A nanobody against a Yersiniaceae transcriptional regulator

Our target is a transcriptional regulator from Yersiniaceae, possibly a single domain of it: MNTGNTISNRAKSRRIELGLTQAEVAELAGITQQSYQQLEAGKTKKPRNLLEISSALKCTAQWLMYGKAKLSA

Our starting binder is a nanobody, numbered sequentially along its chain: QVQLVESGGGLVQAGGSLRLSCTASGYTGIFDLMAWYRQAPGKERELVAAISDDGRTVYADSVKGRFTISRDNTKNTVSLQMDSLKPEDTAVYYCNAWGFAGSFLSTEDFWGQGTQVTVSS

This is the structural model for those sequences.
């Protein structure tokens, strides 16, 4: 599933919007670039450092994990 | 009312140094992320450096080893020490601060008005 409704696609889209590399997001979040890369590749469904990743992407953890659909439920 | 005020810009010869400073007035918390961006004429705005609330930093490749970002959480101040300046560093530099607005569901993103840095050859 490669749509705008996944955590992977939201993270990637937000990072590009901010003009950040994967390495930069990882460093700000305090995780390895490999771990961040796996999130964007769809291999991580529940990232450990969710709050730190969302702060590096200047967004809420709720939006990163669920987008707007979870707020509607 | 939160305002970000930049200072320290100006004209300097290549090889010189400047220190930019930015203070957030009207904010009583600690921003999760503070940063410096720059925009040169005819180019898109780009990240120069960012620093998290606990001191993790990133730098654009073009400034690594020459620029140092730091912050003082007690004064809500972020600074950028710029050494070994090059004409390519000429740009308007913008201070940025981002954080949560009273809950994890609400965020704030503040920008300064910018300060000009001009590096002459």
């Amino acid at each position: 599933m490669n749509t705008g409704n996944t955590i992977s696609n939201r993270a990637k889209s937000r990072r590009i919007e901010l003009g950040l590399t994967q390495a930069e997001v990882a460093e700000l979040a305090g995780i390895t670039q490999q771990s961040y890369q796996q999130l964007e590749a769809g291999k991580t469904k529940k990232p450990r450092n969710l709050l730190e990743i969302s702060s590096a992407l200047k967004c809420t953890a709720q939006w990163l994990m669920y987008g707007k659909a979870k707020l509607s439920a | 009312q939160v305002q970000l005020v930049e200072s320290g810009g100006g004209l300097v010869q290549a090889g010189g140094s400047l220190r930019l400073s930015c203070t957030a007035s009207g904010y009583t918390g600690i921003f999760d992320l503070m940063a410096w961006y720059r925009q040169a004429p005819g180019k898109e705005r780009e990240l120069v450096a960012a620093i998290s609330d606990d001191g993790r930093t990133v730098y654009a490749d073009s400034v690594k080893g020459r620029f140092t970002i730091s912050r003082d959480n007690t004064k809500n101040t972020v600074s950028l020490q710029m050494d070994s300046l090059k004409p390519e560093d000429t740009a308007v530099y913008y201070c940025n601060a981002w954080g949560f607005a009273g809950s994890f569901l609400s965020t704030e993103d503040f920008w300064g008005q910018g300060t000009q840095v001009t590096v002459s050859s």

The site combines helical residues of the target, including Glu24, Glu27, Leu28, Leu51 and Ser55, with loop residues such as Gly30, Lys58, Cys59 and Thr60. Every structure here is predicted, and every verdict on binding is computed from those structures rather than measured. We compare each trial with the baseline, the best design so far.

We begin with L33M and R56V. The binder bearing both is predicted to engage the target far less tightly than the baseline does. Its original Leu33, in CDR1, rests against target Leu28 and Lys58, while Arg56, in CDR2, touches Leu28 and Gly30 and hydrogen-bonds to the Leu28 backbone. The variant has no reliable docked position. Valine's side chain cannot make that bond, but either mutation could be responsible.

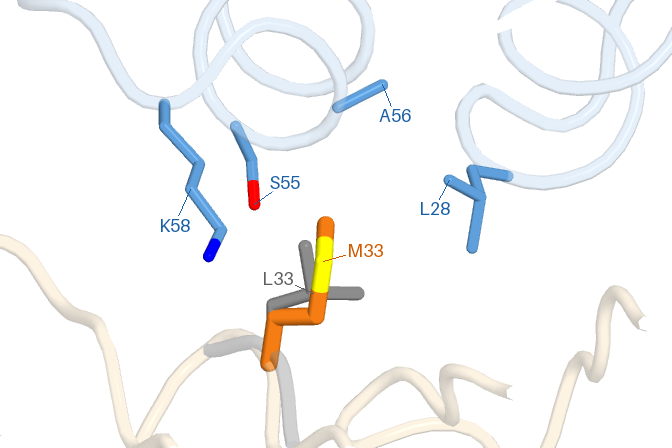
L33M beside target Leu28 and Lys58, with the old side chain gray, the new one orange and target residues blue, as in all close-ups. These views use one predicted model apiece and draw its polar contacts as dashes; some don't hold up in repeat predictions, and the text doesn't count them.

Next comes W98F, in CDR3. Here the mutation sharply lowers predicted binding. Trp98 lies across target Ser55, Lys58 and Cys59, and with phenylalanine the model cannot place the binder confidently. The smaller ring probably covers too little of this patch.

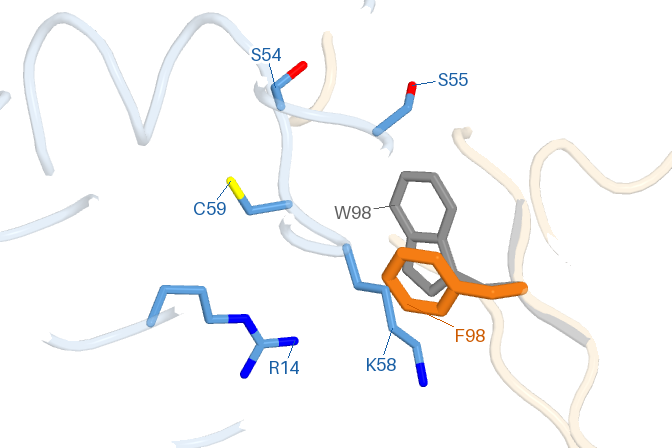
W98F, overlaid on the baseline pose, near target Ser55, Lys58 and Cys59.

As far as predicted binding goes, the CDR3 pair F100L and F104W is highly detrimental. Phe100 sits against target Leu51 and Thr60, which Phe104 only grazes, and afterward the docking is uncertain. Losing one ring or enlarging the other could spoil the fit.

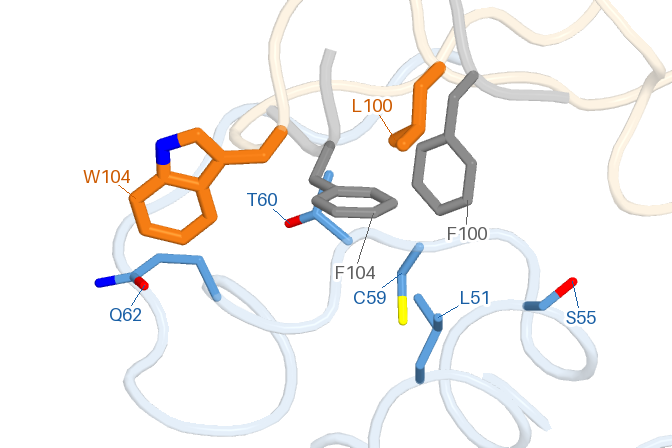
F100L and F104W near target Leu51 and Thr60.

Now we evaluate L33P with F100R, and the result is a much looser predicted binder, with no dependable pose. Proline could distort CDR1 where it meets target Leu28 and Lys58, and arginine brings charge to a position facing the hydrophobic Leu51. We cannot separate the effects.

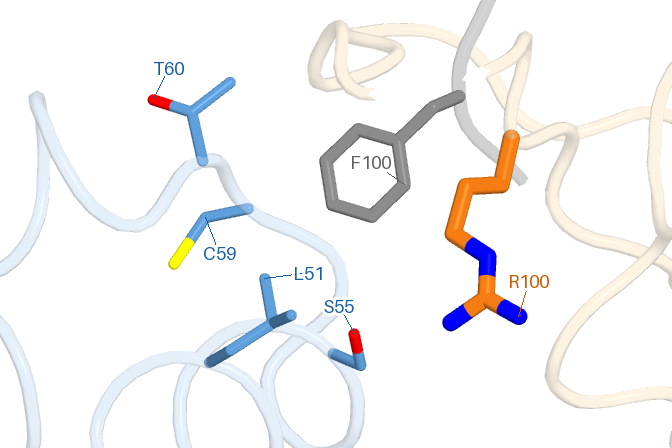
F100R, overlaid on the baseline pose, near target Leu51 and Thr60.

The R56Y variant is assessed next, and its computed binding is far weaker than the baseline's. No convincing complex emerges. A stiff ring presumably cannot follow arginine's flexible path along target Leu28 and Gly30 or reach the backbone in the same way.

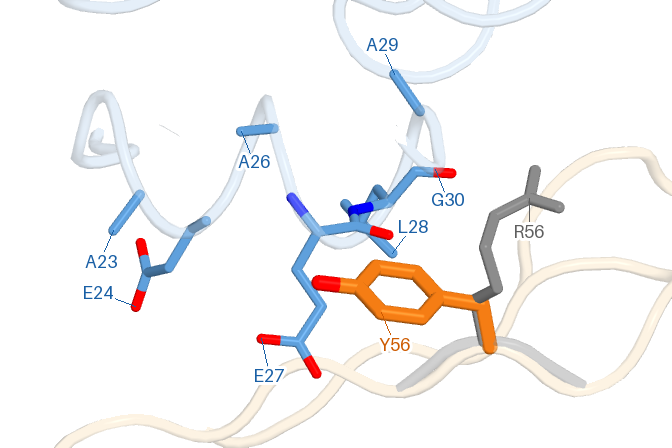
R56Y, overlaid on the baseline pose, near target Glu27, Leu28 and Gly30.

The binder bearing D32S and S52D is expected to hold the target much less tightly. Asp32, in CDR1, only brushes target Ser55, and Ser52, in CDR2, only brushes Leu28. Yet the variant has no trustworthy pose, which such light contacts hardly explain.

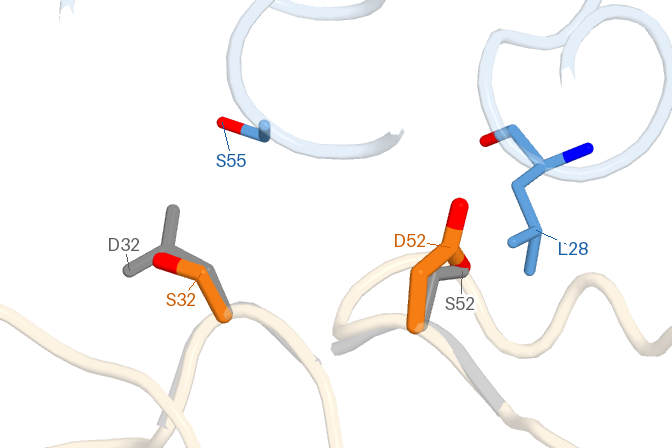
D32S and S52D, overlaid on the baseline pose, near target Ser55 and Leu28.

L33V with R56E greatly lowers modelled binding and leaves the docking unresolved. Valine shortens the side chain reaching toward target Leu28 and Lys58, while glutamate reverses a charge near the target's acidic Glu27. Either could contribute.

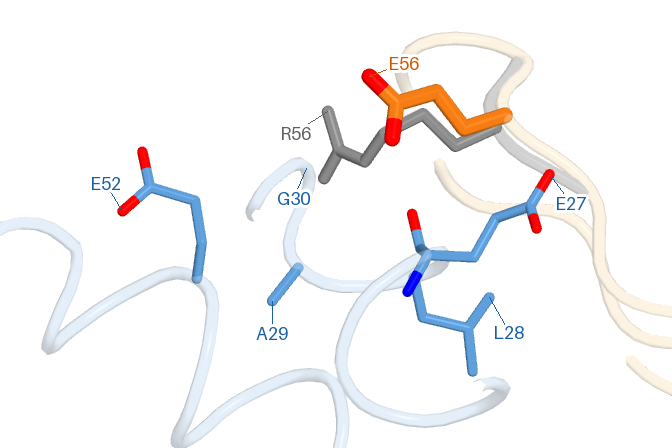
R56E, overlaid on the baseline pose, near target Glu27, Leu28 and Gly30.

For predicted binding, W98V is strongly detrimental, and the binder's placement becomes uncertain. Valine offers even less surface than phenylalanine, supporting the idea that target Ser55, Lys58 and Cys59 need a broad ring over them.

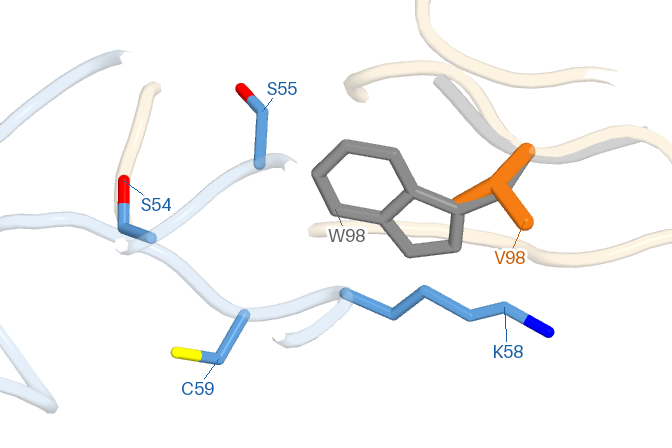
W98V, overlaid on the baseline pose, near target Ser55, Lys58 and Cys59.

We then evaluate S52D alone and get a far looser binder in the prediction, without a credible pose. So this mutation needs no help from D32S to do the damage. Serine only skims target Leu28, but a carboxylate beside that greasy side chain may be costly to strip of water.

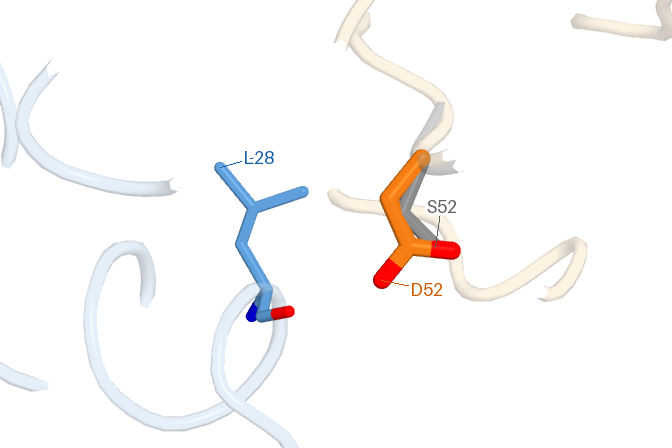
S52D, overlaid on the baseline pose, beside target Leu28.

For the D32N variant, predicted binding is stronger than the baseline's. Asparagine keeps roughly the shape of aspartate while dropping its charge. Both merely graze target Ser55, so the contacts do not explain the gain. We carry Asn32 forward in the new baseline.

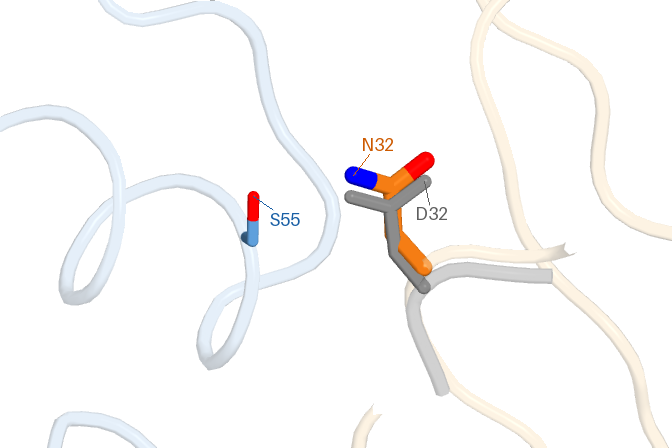
D32N beside target Ser55.

The binder bearing N32D and A101P is modelled as engaging the target far less tightly, with no settled pose. Ala101, in CDR3, has no consistent contact with the target. Restoring Asp32 surrenders the last gain, but the starting design docked with that residue, so suspicion falls on proline, which may bend the loop carrying Trp98 and Phe100.

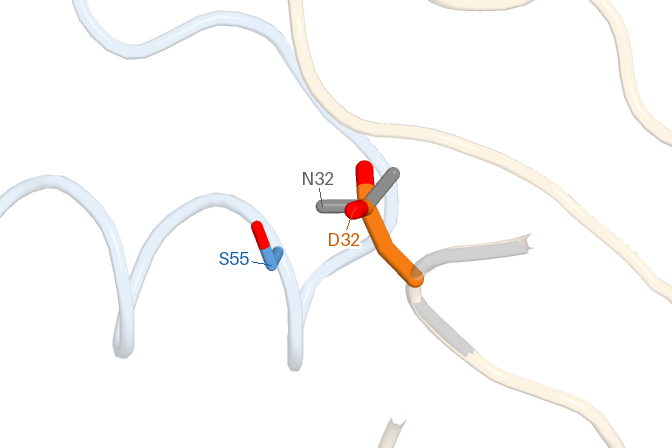
N32D, overlaid on the baseline pose, beside target Ser55.

Here S106Y, in CDR3, raises predicted binding. Serine had no lasting contact, and tyrosine just reaches target Thr60. Meanwhile, binder Phe100 gains contact with Ser55, and Phe104 with Leu51. Binder Leu47, Ala50 and Leu105 lose their contacts with Leu20, Leu28 and Gln62, respectively. The benefit may therefore come from a resettling of the loop more than from the tyrosine's own contact. This becomes the baseline.

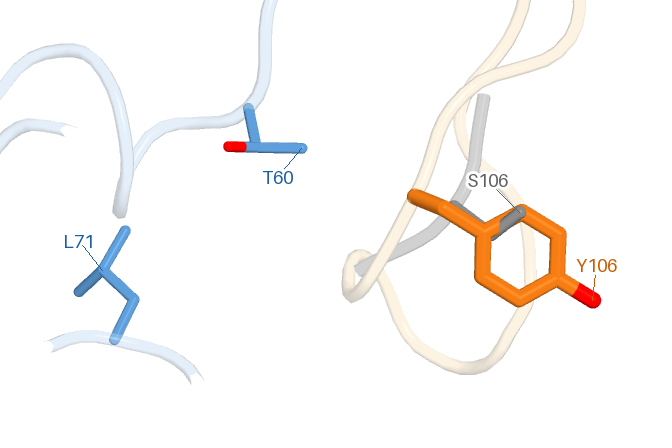
S106Y near target Thr60 and Leu71.

As for T57A with T107S, the prediction is that the pair is beneficial. Position 57, in CDR2, grazes target Glu27 before and after. In CDR3, Thr107 lay against Cys59, whereas serine lightly touches Thr60. Binder Ala50 regains Leu28, and Phe100 lets go of Ser55. Smaller side chains may ease the fit, though neither mutation can take the credit alone. Both join the baseline.

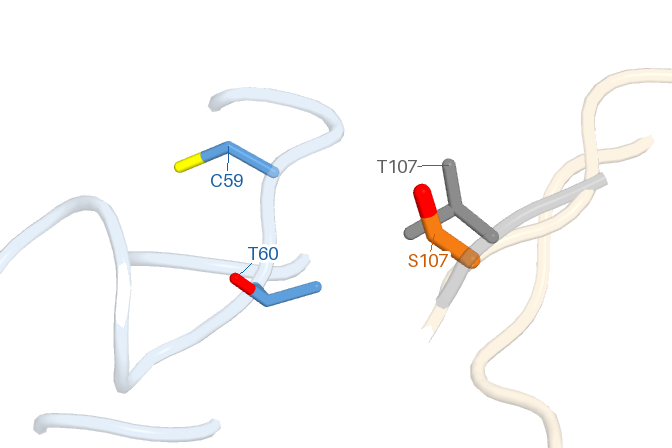
T107S near target Cys59 and Thr60.

We evaluate D109W, and the outcome is a much looser predicted binder. Asp109, in CDR3, forms a salt bridge with target Lys58, which a bulky, neutral tryptophan cannot supply. The model finds no secure pose, suggesting that this charge pair helps anchor the complex.

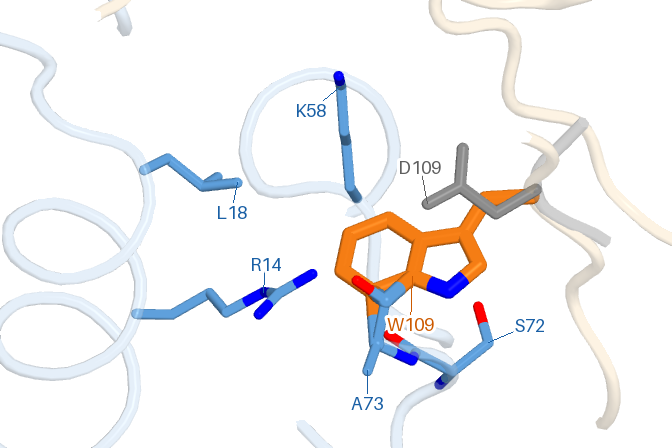
D109W near target Arg14 and Lys58.

With L33Y and W98F together, computed binding is far weaker than the baseline's. Tyr33 keeps target Lys58 but trades Leu28 for Ala56. Phe98 keeps Lys58 and Cys59 but loses Ser55, which binder Phe100 picks up. Binder Arg56 also comes away from Leu28. Uncovering that leucine probably hurts, although W98F alone was already damaging in an earlier background.

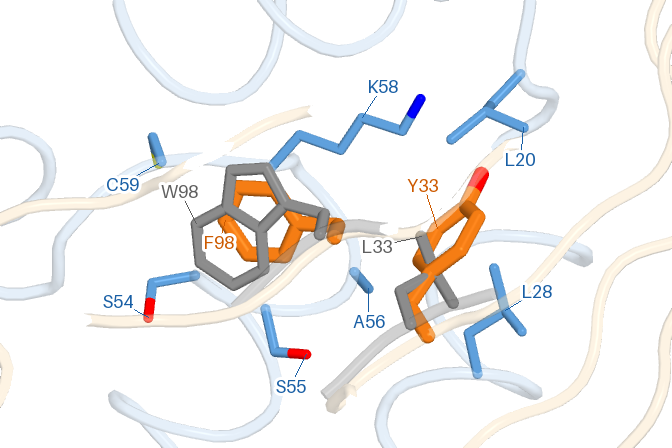
L33Y and W98F near target Leu28, Ser55, Ala56, Lys58 and Cys59.

The binder bearing R56G and W98Y is predicted to grip the target much less tightly. Arg56 in this baseline lies along target Glu27, Leu28 and Gly30, whereas glycine scarcely reaches the first two. Tyr98 retains tryptophan's partners and adds a hydrogen bond to the Cys59 backbone. Binder Tyr37 gains a hydrogen bond to Lys58, and Asn32 and Ser52 settle against Ser55 and Leu28. Evidently, extra contacts need not make up for what is lost, though we cannot divide the cost between the mutations.

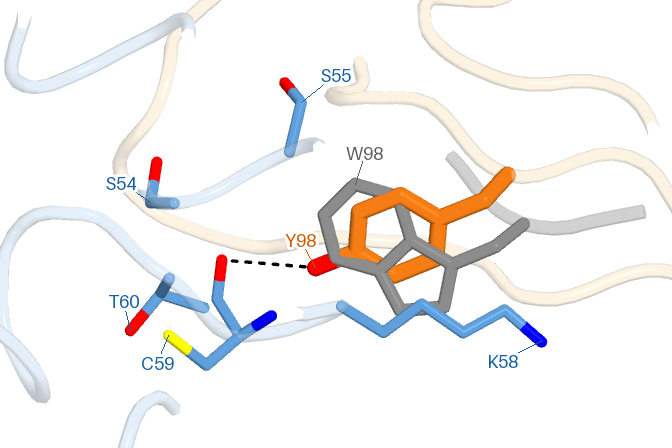
W98Y near target Ser55, Lys58 and Cys59.

The best design overall carries D32N, T57A, S106Y and T107S. It has a confidently modelled interface and is predicted to bind far better than the start: QVQLVESGGGLVQAGGSLRLSCTASGYTGIFNLMAWYRQAPGKERELVAAISDDGRAVYADSVKGRFTISRDNTKNTVSLQMDSLKPEDTAVYYCNAWGFAGSFLYSEDFWGQGTQVTVSS

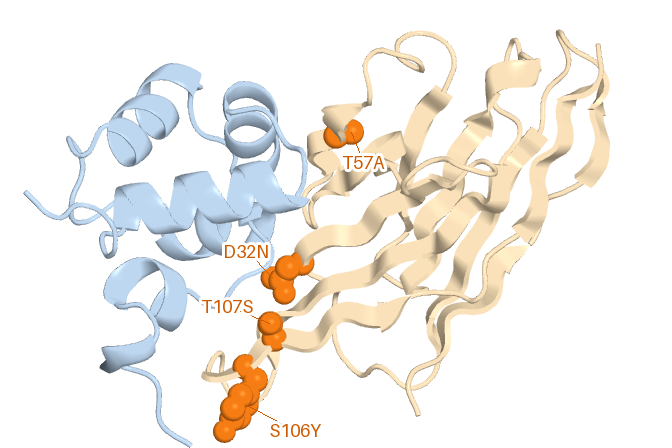
The final complex, with the target pale blue, the binder pale orange and side chains that differ from the start as orange spheres.

So what does this target want? The predictions favor covering its Leu28 with binder Leu33, Ala50, Val58 and the long side chain of Arg56, with Val58 also meeting Glu24 and Glu27. They favor surrounding its Lys58 with a salt bridge from Asp109, a hydrogen bond from Asn96 and the broad ring of Trp98, and setting Phe100 against its Leu51. The evidence is most direct for Trp98, Arg56 and Asp109, since Leu33 and Phe100 change only alongside other mutations.

The predictions argue against shrinking Trp98, replacing Arg56 or Asp109, putting aspartate at 52 or introducing proline at 101. They favor keeping that core and tuning its edges, with a neutral amide at 32, tyrosine at 106, and the smaller Ala57 and Ser107 taken together.